The target is the bacterial UPF0235 protein AVDCRST_MAG63-1646.

Target sequence: MADVIISVRVTPRGDRDGVLGVRDGVLLVRVAAPPVGGAANQACVRLIADAFGIRKSQVEIAGGAGARDKRVVLRGVTPDDAARRLAALAAAPDNKKTAP

Starting minibinder sequence: SLYFLNIVLKRERGKPIQINFVFDEEGRLRRILVYDYETEELREIPEGEWSPELRRMARRTLEEARRRQ

Computed backbone of the complex, before any changes:
């Protein structure tokens, strides 16, 4: 069984937490927490878990923990599920579209 | 773990397509899954149908993702 690793870009210091959409294959996430410490990473994990309909324990930041460009492991998510979920997030995120 | 990377290709007419490249931990391409936003269908392109162009796109996508690391 394989877990899926996706690319995520985090914009710290936003007004509120939110999934902004998908651009060039990268999931765009905005967090209100400052980039220092674990708060931004914790918000990122929560947002991604919600976006994929999985538990926070299934989401792990495998690379880029101190950076805006992160590699994120989604445990128990198949490539087929990831493809469908990313497509859905690109079409109708939980907030407004950010950029074309 | 499988590395999941994708690109979205815009078409002159119709909705875009999402091409998803699945790599193993060694960076070897294992699957290509295509989602068509217009038909809303997800299809796998069998390995025997991977064109040199698709393989080049996959390589480029992986290289770009590694640069962001």
């Amino acid at each position: 069984m394989a877990d899926v690793i996706i690319s995520v870009r985090v914009t710290p210091r936003g007004d509120r937490d939110g999934v902004l959409g998908v651009r060039d294959g990268v999931l765009l996430v905005r967090v209100a927490a400052p980039p220092v410490g674990g708060a931004a990473n914790q918000a990122c994990v929560r947002l991604i878990a919600d976006a994929f309909g999985i538990r926070k324990s299934q989401v792990e930041i495998a690379g880029g923990a101190g950076a805006r460009d992160k590699r994120v492991v989604l445990r128990g998510v198949t490539p087929d599920d990831a493809a469908r979920r990313l497509a859905a997030l690109a079409a109708a995120p939980d907030n407004k579209k950010t950029a074309p | 773990s499988l590395y999941f990377l994708n690109i979205v290709l815009k078409r002159e007419r119709g909705k875009p397509i999402q091409i998803n490249f699945v790599f193993d931990e060694e960076g070897r391409l294992r699957r290509i899954l295509v989602y068509d936003y217009e038909t809303e269908e997800l299809r796998e392109i069998p390995e025997g149908e991977w064109s040199p162009e698709l393989r080049r796109m996959a390589r480029r996508t992986l290289e770009e993702a590694r640069r962001r690391q």

All structures and effects on binding described here are computer predictions, not laboratory measurements.

The first variant is L2→M/Q18→E/R31→H. In the starting binder, L2 lies against target A2 and makes backbone hydrogen bonds with target D3 and I5, Q18 touches target A87, and R31 forms a salt bridge with target D80. The combination is predicted to be very harmful. No reliable complex emerges, and the three effects cannot be separated. The starting design remains the incumbent, the best design so far and the one on which the next variant is built.

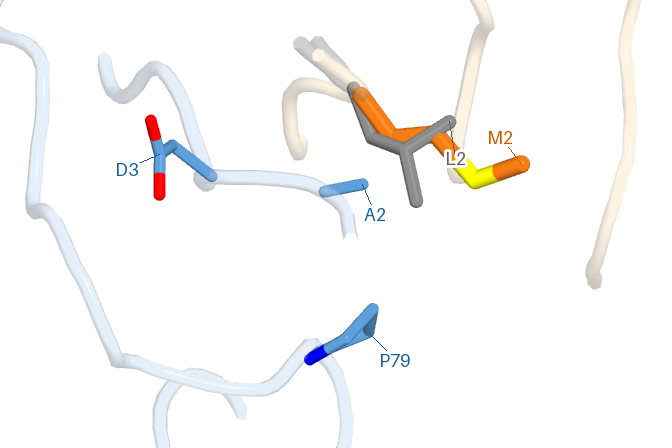
L2→M overlaid on the earlier pose, with the old side chain in gray, the new one in orange and target A2, D3 and P79 in blue. In every panel, a dashed line is a polar contact in that particular model; the text follows the consensus of the predictions, so the two can differ.

F4→W/L42→N changes two hydrophobic binder residues. F4, on the first strand, nestles among target V4, I6, P79, A82, A83 and L86, while L42, on the fourth, rests on target D80, A83 and R84. Severe harm is predicted, and the binder has no dependable placement. Tryptophan may be too large for the site, asparagine too polar, or both.

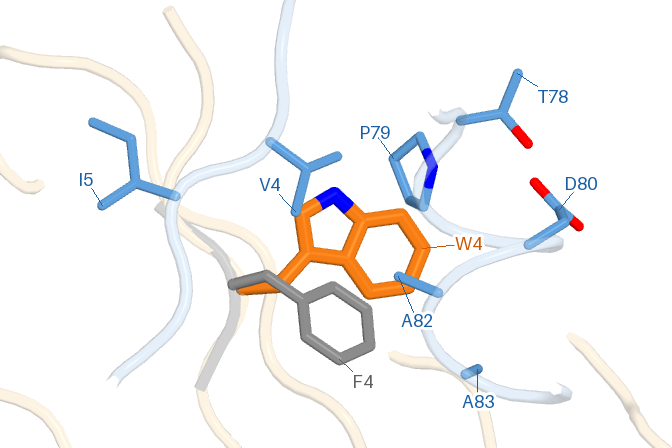
F4→W overlaid on the earlier pose, near target V4, I5, P79, A82 and A83.

Y35→K replaces a tyrosine on the binder's third strand that covers target A87. This mutation alone is predicted to be very harmful. There is no trustworthy complex to inspect, but a flexible, charged lysine is probably a poor substitute for a flat ring over an alanine methyl group.

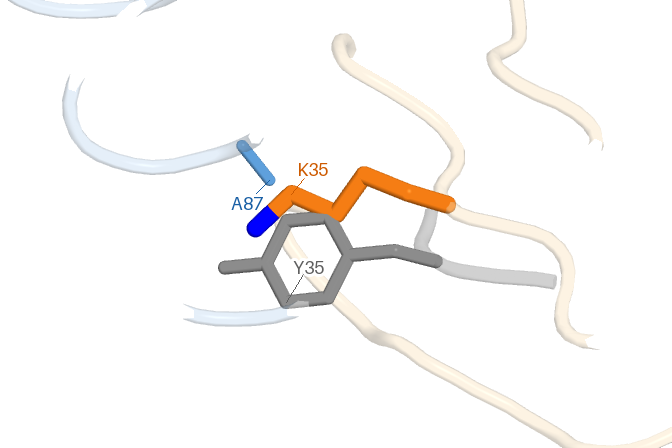
Y35→K beside target A87.

R31→H now appears by itself, removing the third-strand arginine that pairs with target D80. It is predicted to be harmless, with no real gain, so the incumbent stays. Histidine makes no lasting contact, and binder L33 also loses touch with target D80. The salt bridge thus seems dispensable, which points to the mutations at binder positions 2 and 18 in the first variant.

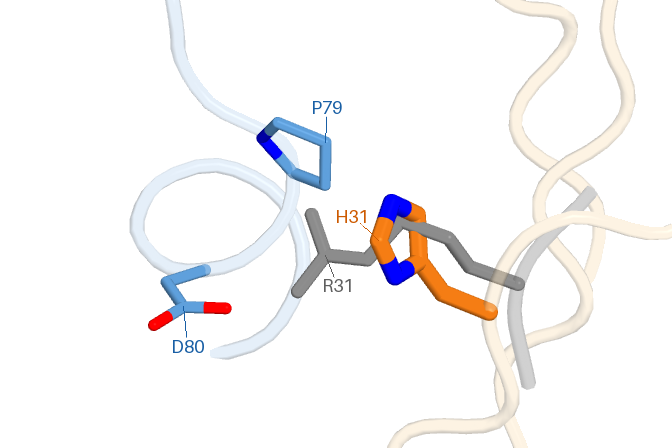
R31→H with target P79 and D80.

In F4→D/Y37→E, acids replace two binder rings: F4, between the target's first strand and its helix, and Y37, in a loop touching target A87. The pair is predicted to be highly harmful, leaving no convincing bound arrangement. Burying a carboxylate among nonpolar side chains is a plausible cost, although neither mutation is isolated.

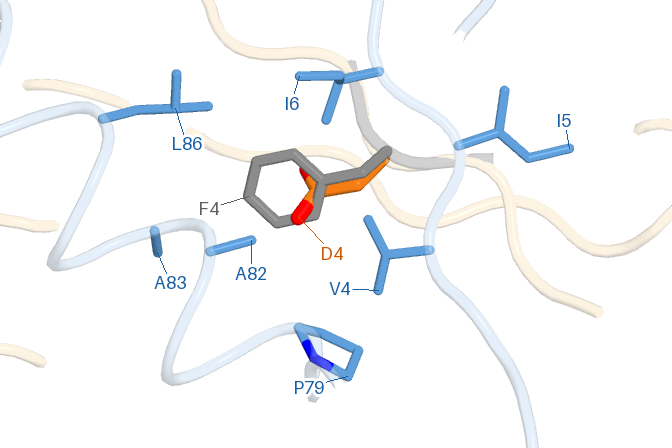
F4→D overlaid on the earlier pose, among target V4, I6, P79, A82, A83 and L86.

Next comes L33→F/Y35→E/A65→K. On the binder's third strand, L33 touches target P79 and D80 and Y35 touches target A87, while A65, in the binder's helix, has no regular partner. The prediction is that this set is harmful. F33 adds contact with target A83, E35 forms a salt bridge with target K97, and K65 hydrogen bonds to target S7. However, the binder shifts, its first strand trades the backbone bonds of L2 for ones from S1, and the ring over target A87 is gone. The new contacts apparently do not repay those changes.

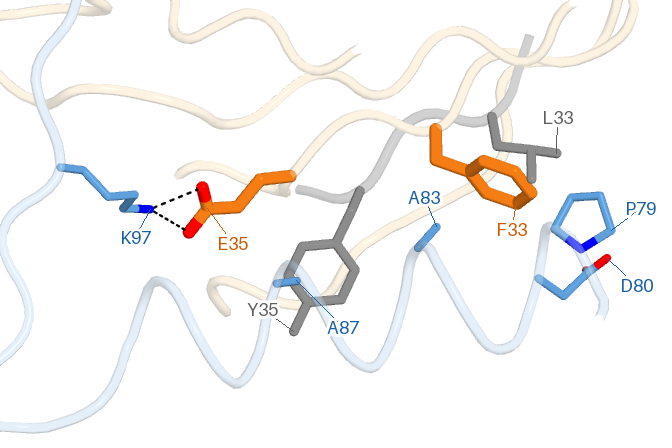
L33→F and Y35→E with target P79, D80, A83, A87 and K97.

Q18→E/Y37→W alters a second-strand residue and a loop residue of the binder, both touching target A87. Together they are predicted to be very harmful, and no credible complex forms. Both variants containing Q18→E have fared badly, so a charge here is suspect, but each carried other mutations.

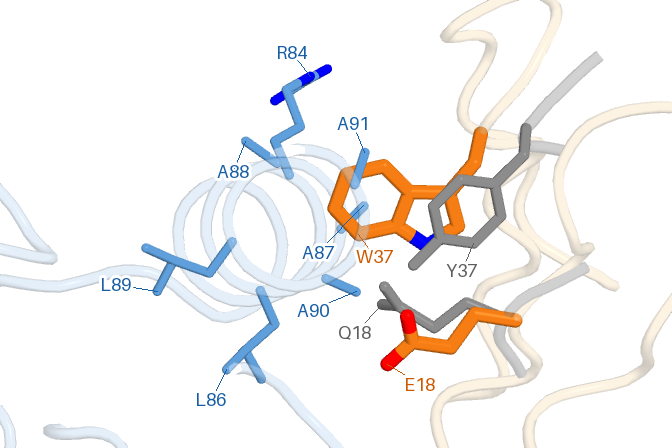
Q18→E and Y37→W overlaid on the earlier pose, along target R84, L86, A87, A90 and A91.

F4→H changes only the binder ring that sits in the hydrophobic patch around target V4, I6 and A83. The predicted effect is strongly harmful, and the binder's placement becomes uncertain. Histidine is aromatic but smaller and more polar. Read with the tryptophan and aspartate variants, this suggests that the patch needs a nonpolar side chain of suitable size.

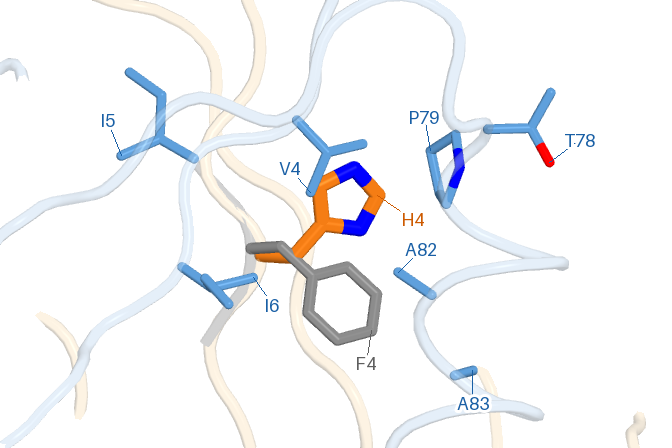
F4→H overlaid on the earlier pose, near target V4, I6, P79, A82 and A83.

N20→F replaces a small polar residue on the binder's second strand that touches target A83. It is predicted to be very helpful, and the variant becomes the incumbent. F20 spreads across target A83, L86 and A87, probably burying nonpolar helix surface that an amide suits poorly.

The binder also shifts. Its L2 gives up the backbone bonds to target D3 and I5, while its L5 now pairs with target I5 and touches target V4 and P79. Binder F4 leaves the hydrophobic patch and rests on target I5. One mutation has changed the jobs of residues on another strand.

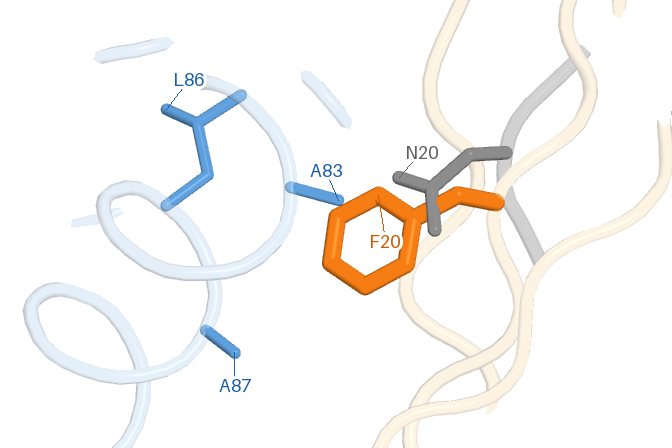
N20→F with target A83, L86 and A87.

Built on the F20 design, L5→T/R31→L/Y37→A changes that newly placed binder leucine, the arginine paired with target D80, and the loop tyrosine, which now touches target A87 and A91 and hydrogen bonds to the A87 backbone. The trio is predicted to be very harmful. The binder moves again: T5 only grazes target G25, L31 meets target P79, and A37 scarcely reaches target A91. Binder V22 and L33 both lose target P79. Taking leucine out of the hydrophobic patch is a likely contributor, though it is not tested alone.

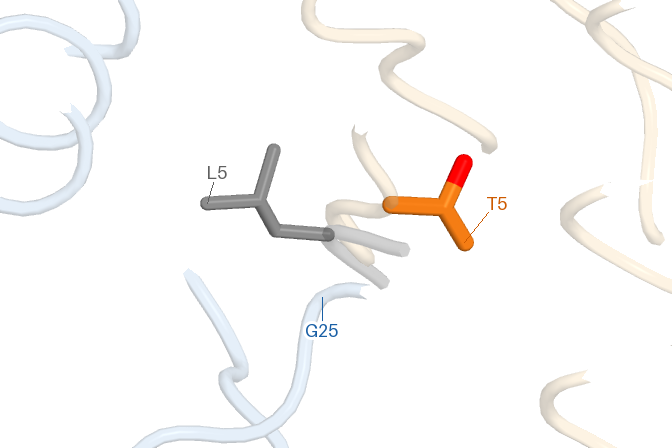
L5→T near target G25, with the old binder overlaid on the new pose.

F20→V/L42→R/R68→L replaces the binder's ring over target A83, L86 and A87, its leucine beside target D80, A83 and R84, and a helix arginine without a stable partner. Predicted to be severely harmful, this variant yields no well-defined complex. Valine may cover too little of the target helix, and R42 may be repelled by target R84.

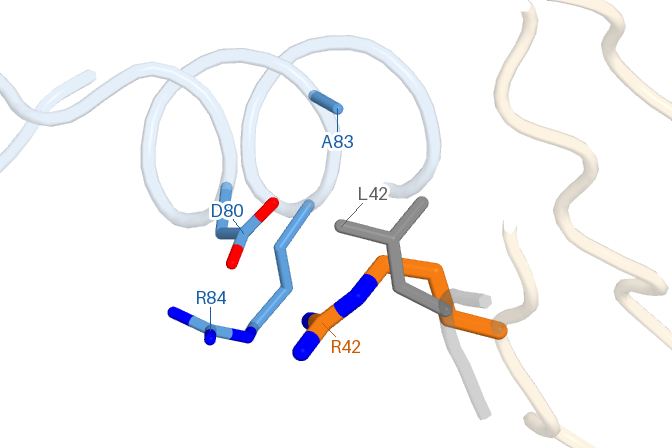
L42→R with target D80, A83 and R84.

L2→V/F4→Y/L9→D lies entirely on the binder's first strand. In the incumbent, L2 has no persistent contact, F4 touches target I5, and L9 touches the target's V22. These mutations are predicted to be helpful, and all three are carried forward. V2 and Y4 both lie against target I5, while D9 brushes the target from V22 to G25. Binder I7 gains contact with target V22, although F20 loses target A87 and L33 loses target P79. No single mutation can take the credit. Position 4 presumably accepts a hydroxyl group because it no longer fills the hydrophobic patch.

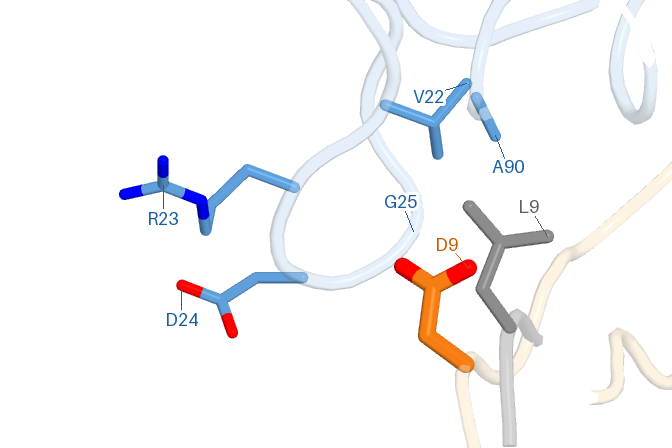
L9→D near target V22, R23, D24 and G25.

With Y37→Q/L42→V, the binder exchanges its loop ring on target A87 and A91 for an amide and shortens the side chain on target D80, A83 and R84. The pair is predicted to be harmless but brings no advantage, and is not kept. Q37 just reaches target A91, and V42 retains target A83 and R84. Binder F20 and L33 regain target A87 and P79 respectively, which may offset the losses.

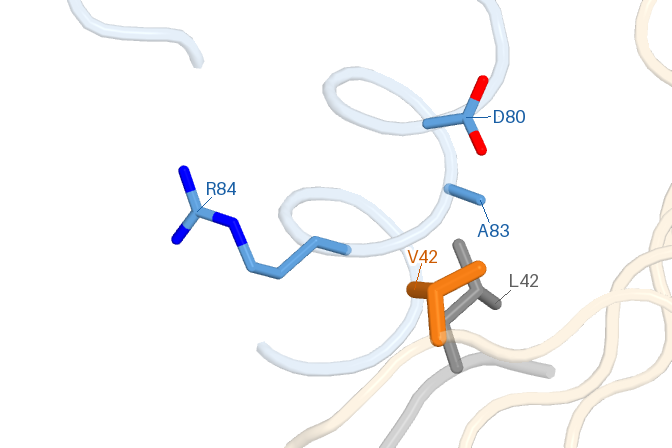
L42→V with target D80, A83 and R84.

D9→E/Y35→K lengthens the binder acid near target D24 and replaces the tyrosine on target A87. Here the prediction is a harmful change. E9 holds no consistent contact, K35 still touches target A87, and binder L33 loses target D80. Since Y35→K was unfavorable alone in the starting design, the missing ring is a reasonable suspect, though E9 may contribute.

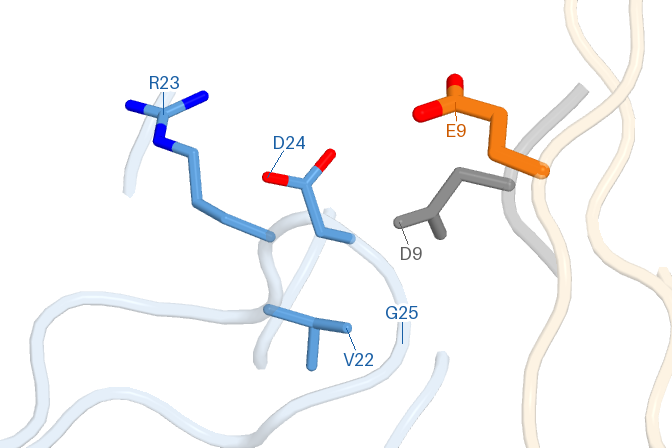
D9→E beside target V22, R23, D24 and G25.

Consider I7→A/Q18→I. Binder I7, on the first strand, contacts target V22, G25 and L86, and binder Q18 now hydrogen bonds to the backbone of target A87. The pair is predicted to be helpful and joins the incumbent. Both new residues make only light contact, A7 with target D24 and G25, and I18 with target G25 and A87, which hardly explains the gain. Elsewhere, binder L5 reaches target A83 and binder D9 settles against target D24 with a backbone hydrogen bond. Less bulk at position 7 may let its neighbors sit closer, but the two mutations are not separated.

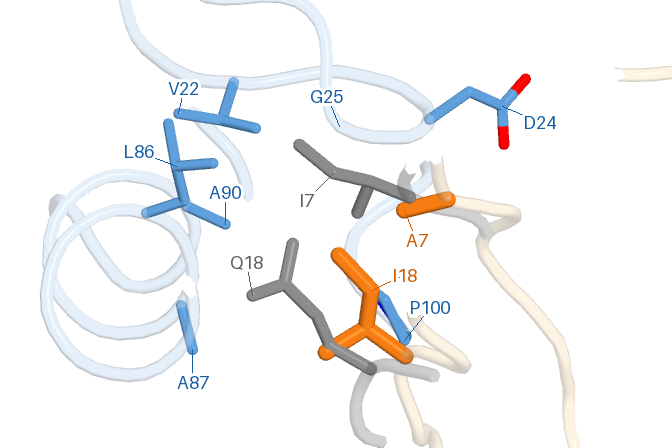
I7→A and Q18→I with target V22, D24, G25, L86 and A87.

S1→F/V22→W/R68→D spans three parts of the binder. S1 makes backbone bonds with target M1 and D3, V22 on the second strand touches target P79, and R68 now lies against target D69. This set is predicted to be very harmful. F1 keeps only the pairing with target D3, and D68 puts a negative charge near target D69. W22 reaches target V4, P79 and A82, while binder L5 loses target V4, A82 and A83. The tryptophan seems to crowd leucine out of the patch, and charge repulsion may add to the cost.

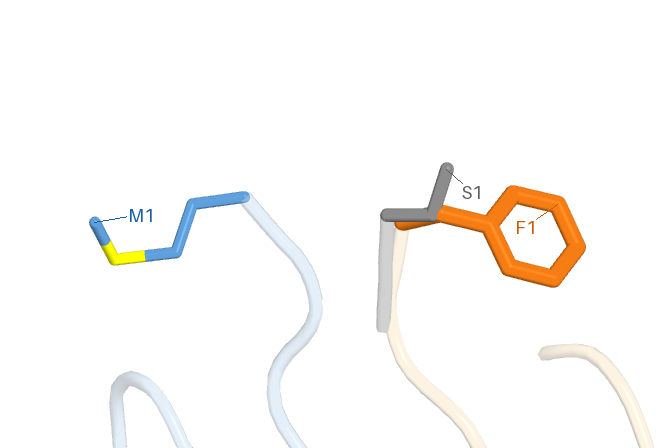
S1→F beside target M1.

A7→L/L42→R enlarges the binder alanine near target D24 and G25 and replaces the leucine on target D80, A83 and R84. A harmful effect is predicted. L7 touches target V22 and G25, but binder D9 loses its packing and backbone bond with target D24, and R42 finds no stable partner. Added contacts from binder L5 and R68 do not appear to compensate. Either renewed bulk at position 7 or lost packing at position 42 could be responsible.

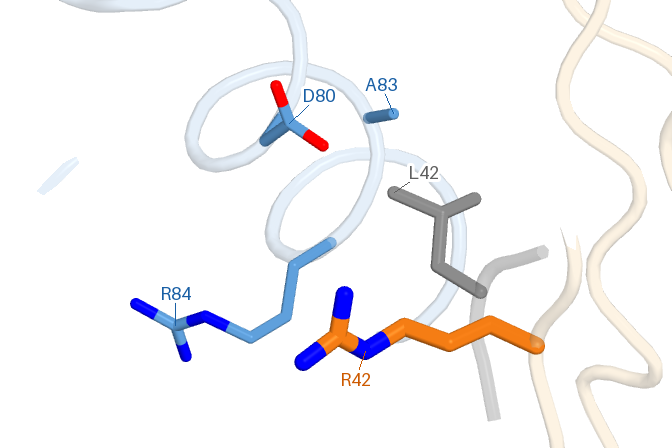
L42→R near target D80, A83 and R84.

The best design overall carries L2→V/F4→Y/I7→A/L9→D/Q18→I/N20→F and is predicted to bind far better than the start, with a confidently modelled interface.

Final sequence: SVYYLNAVDKRERGKPIIIFFVFDEEGRLRRILVYDYETEELREIPEGEWSPELRRMARRTLEEARRRQ

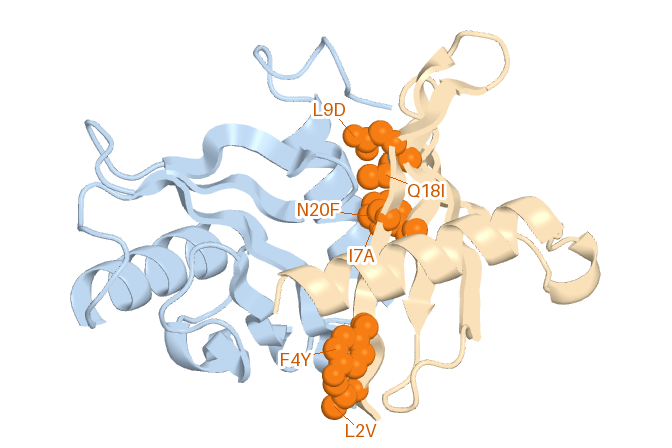
The whole final complex, with the target in pale blue, the binder in pale orange and the side chains that differ from the start as orange spheres.

Against this target, the predictions favor a binder whose first strand pairs with the backbone of target D3 and I5 while its sheet lays nonpolar side chains on the helix from target P79 to A91. The patch around target V4, A82 and A83 wants a well-fitting hydrophobic residue, supplied by binder F4 at the start and L5 in the final arrangement. The clearest gain is phenylalanine at binder position 20, over target A83 and L86, and tyrosine is favored at binder position 35, over target A87. Binder position 42 suits leucine or valine. Alanine at 7 with isoleucine at 18 is favored as a pair, and V2, Y4 and D9 as a group, whereas the binder's R31 salt bridge and Y37 ring appear replaceable.

The predictions argue against polar residues in the hydrophobic patch and charged ones at binder position 35. Less certainly, because these mutations came with others, they disfavor tryptophan at binder position 22, glutamate at 18, arginine at 42, and an acid at 68 facing target D69.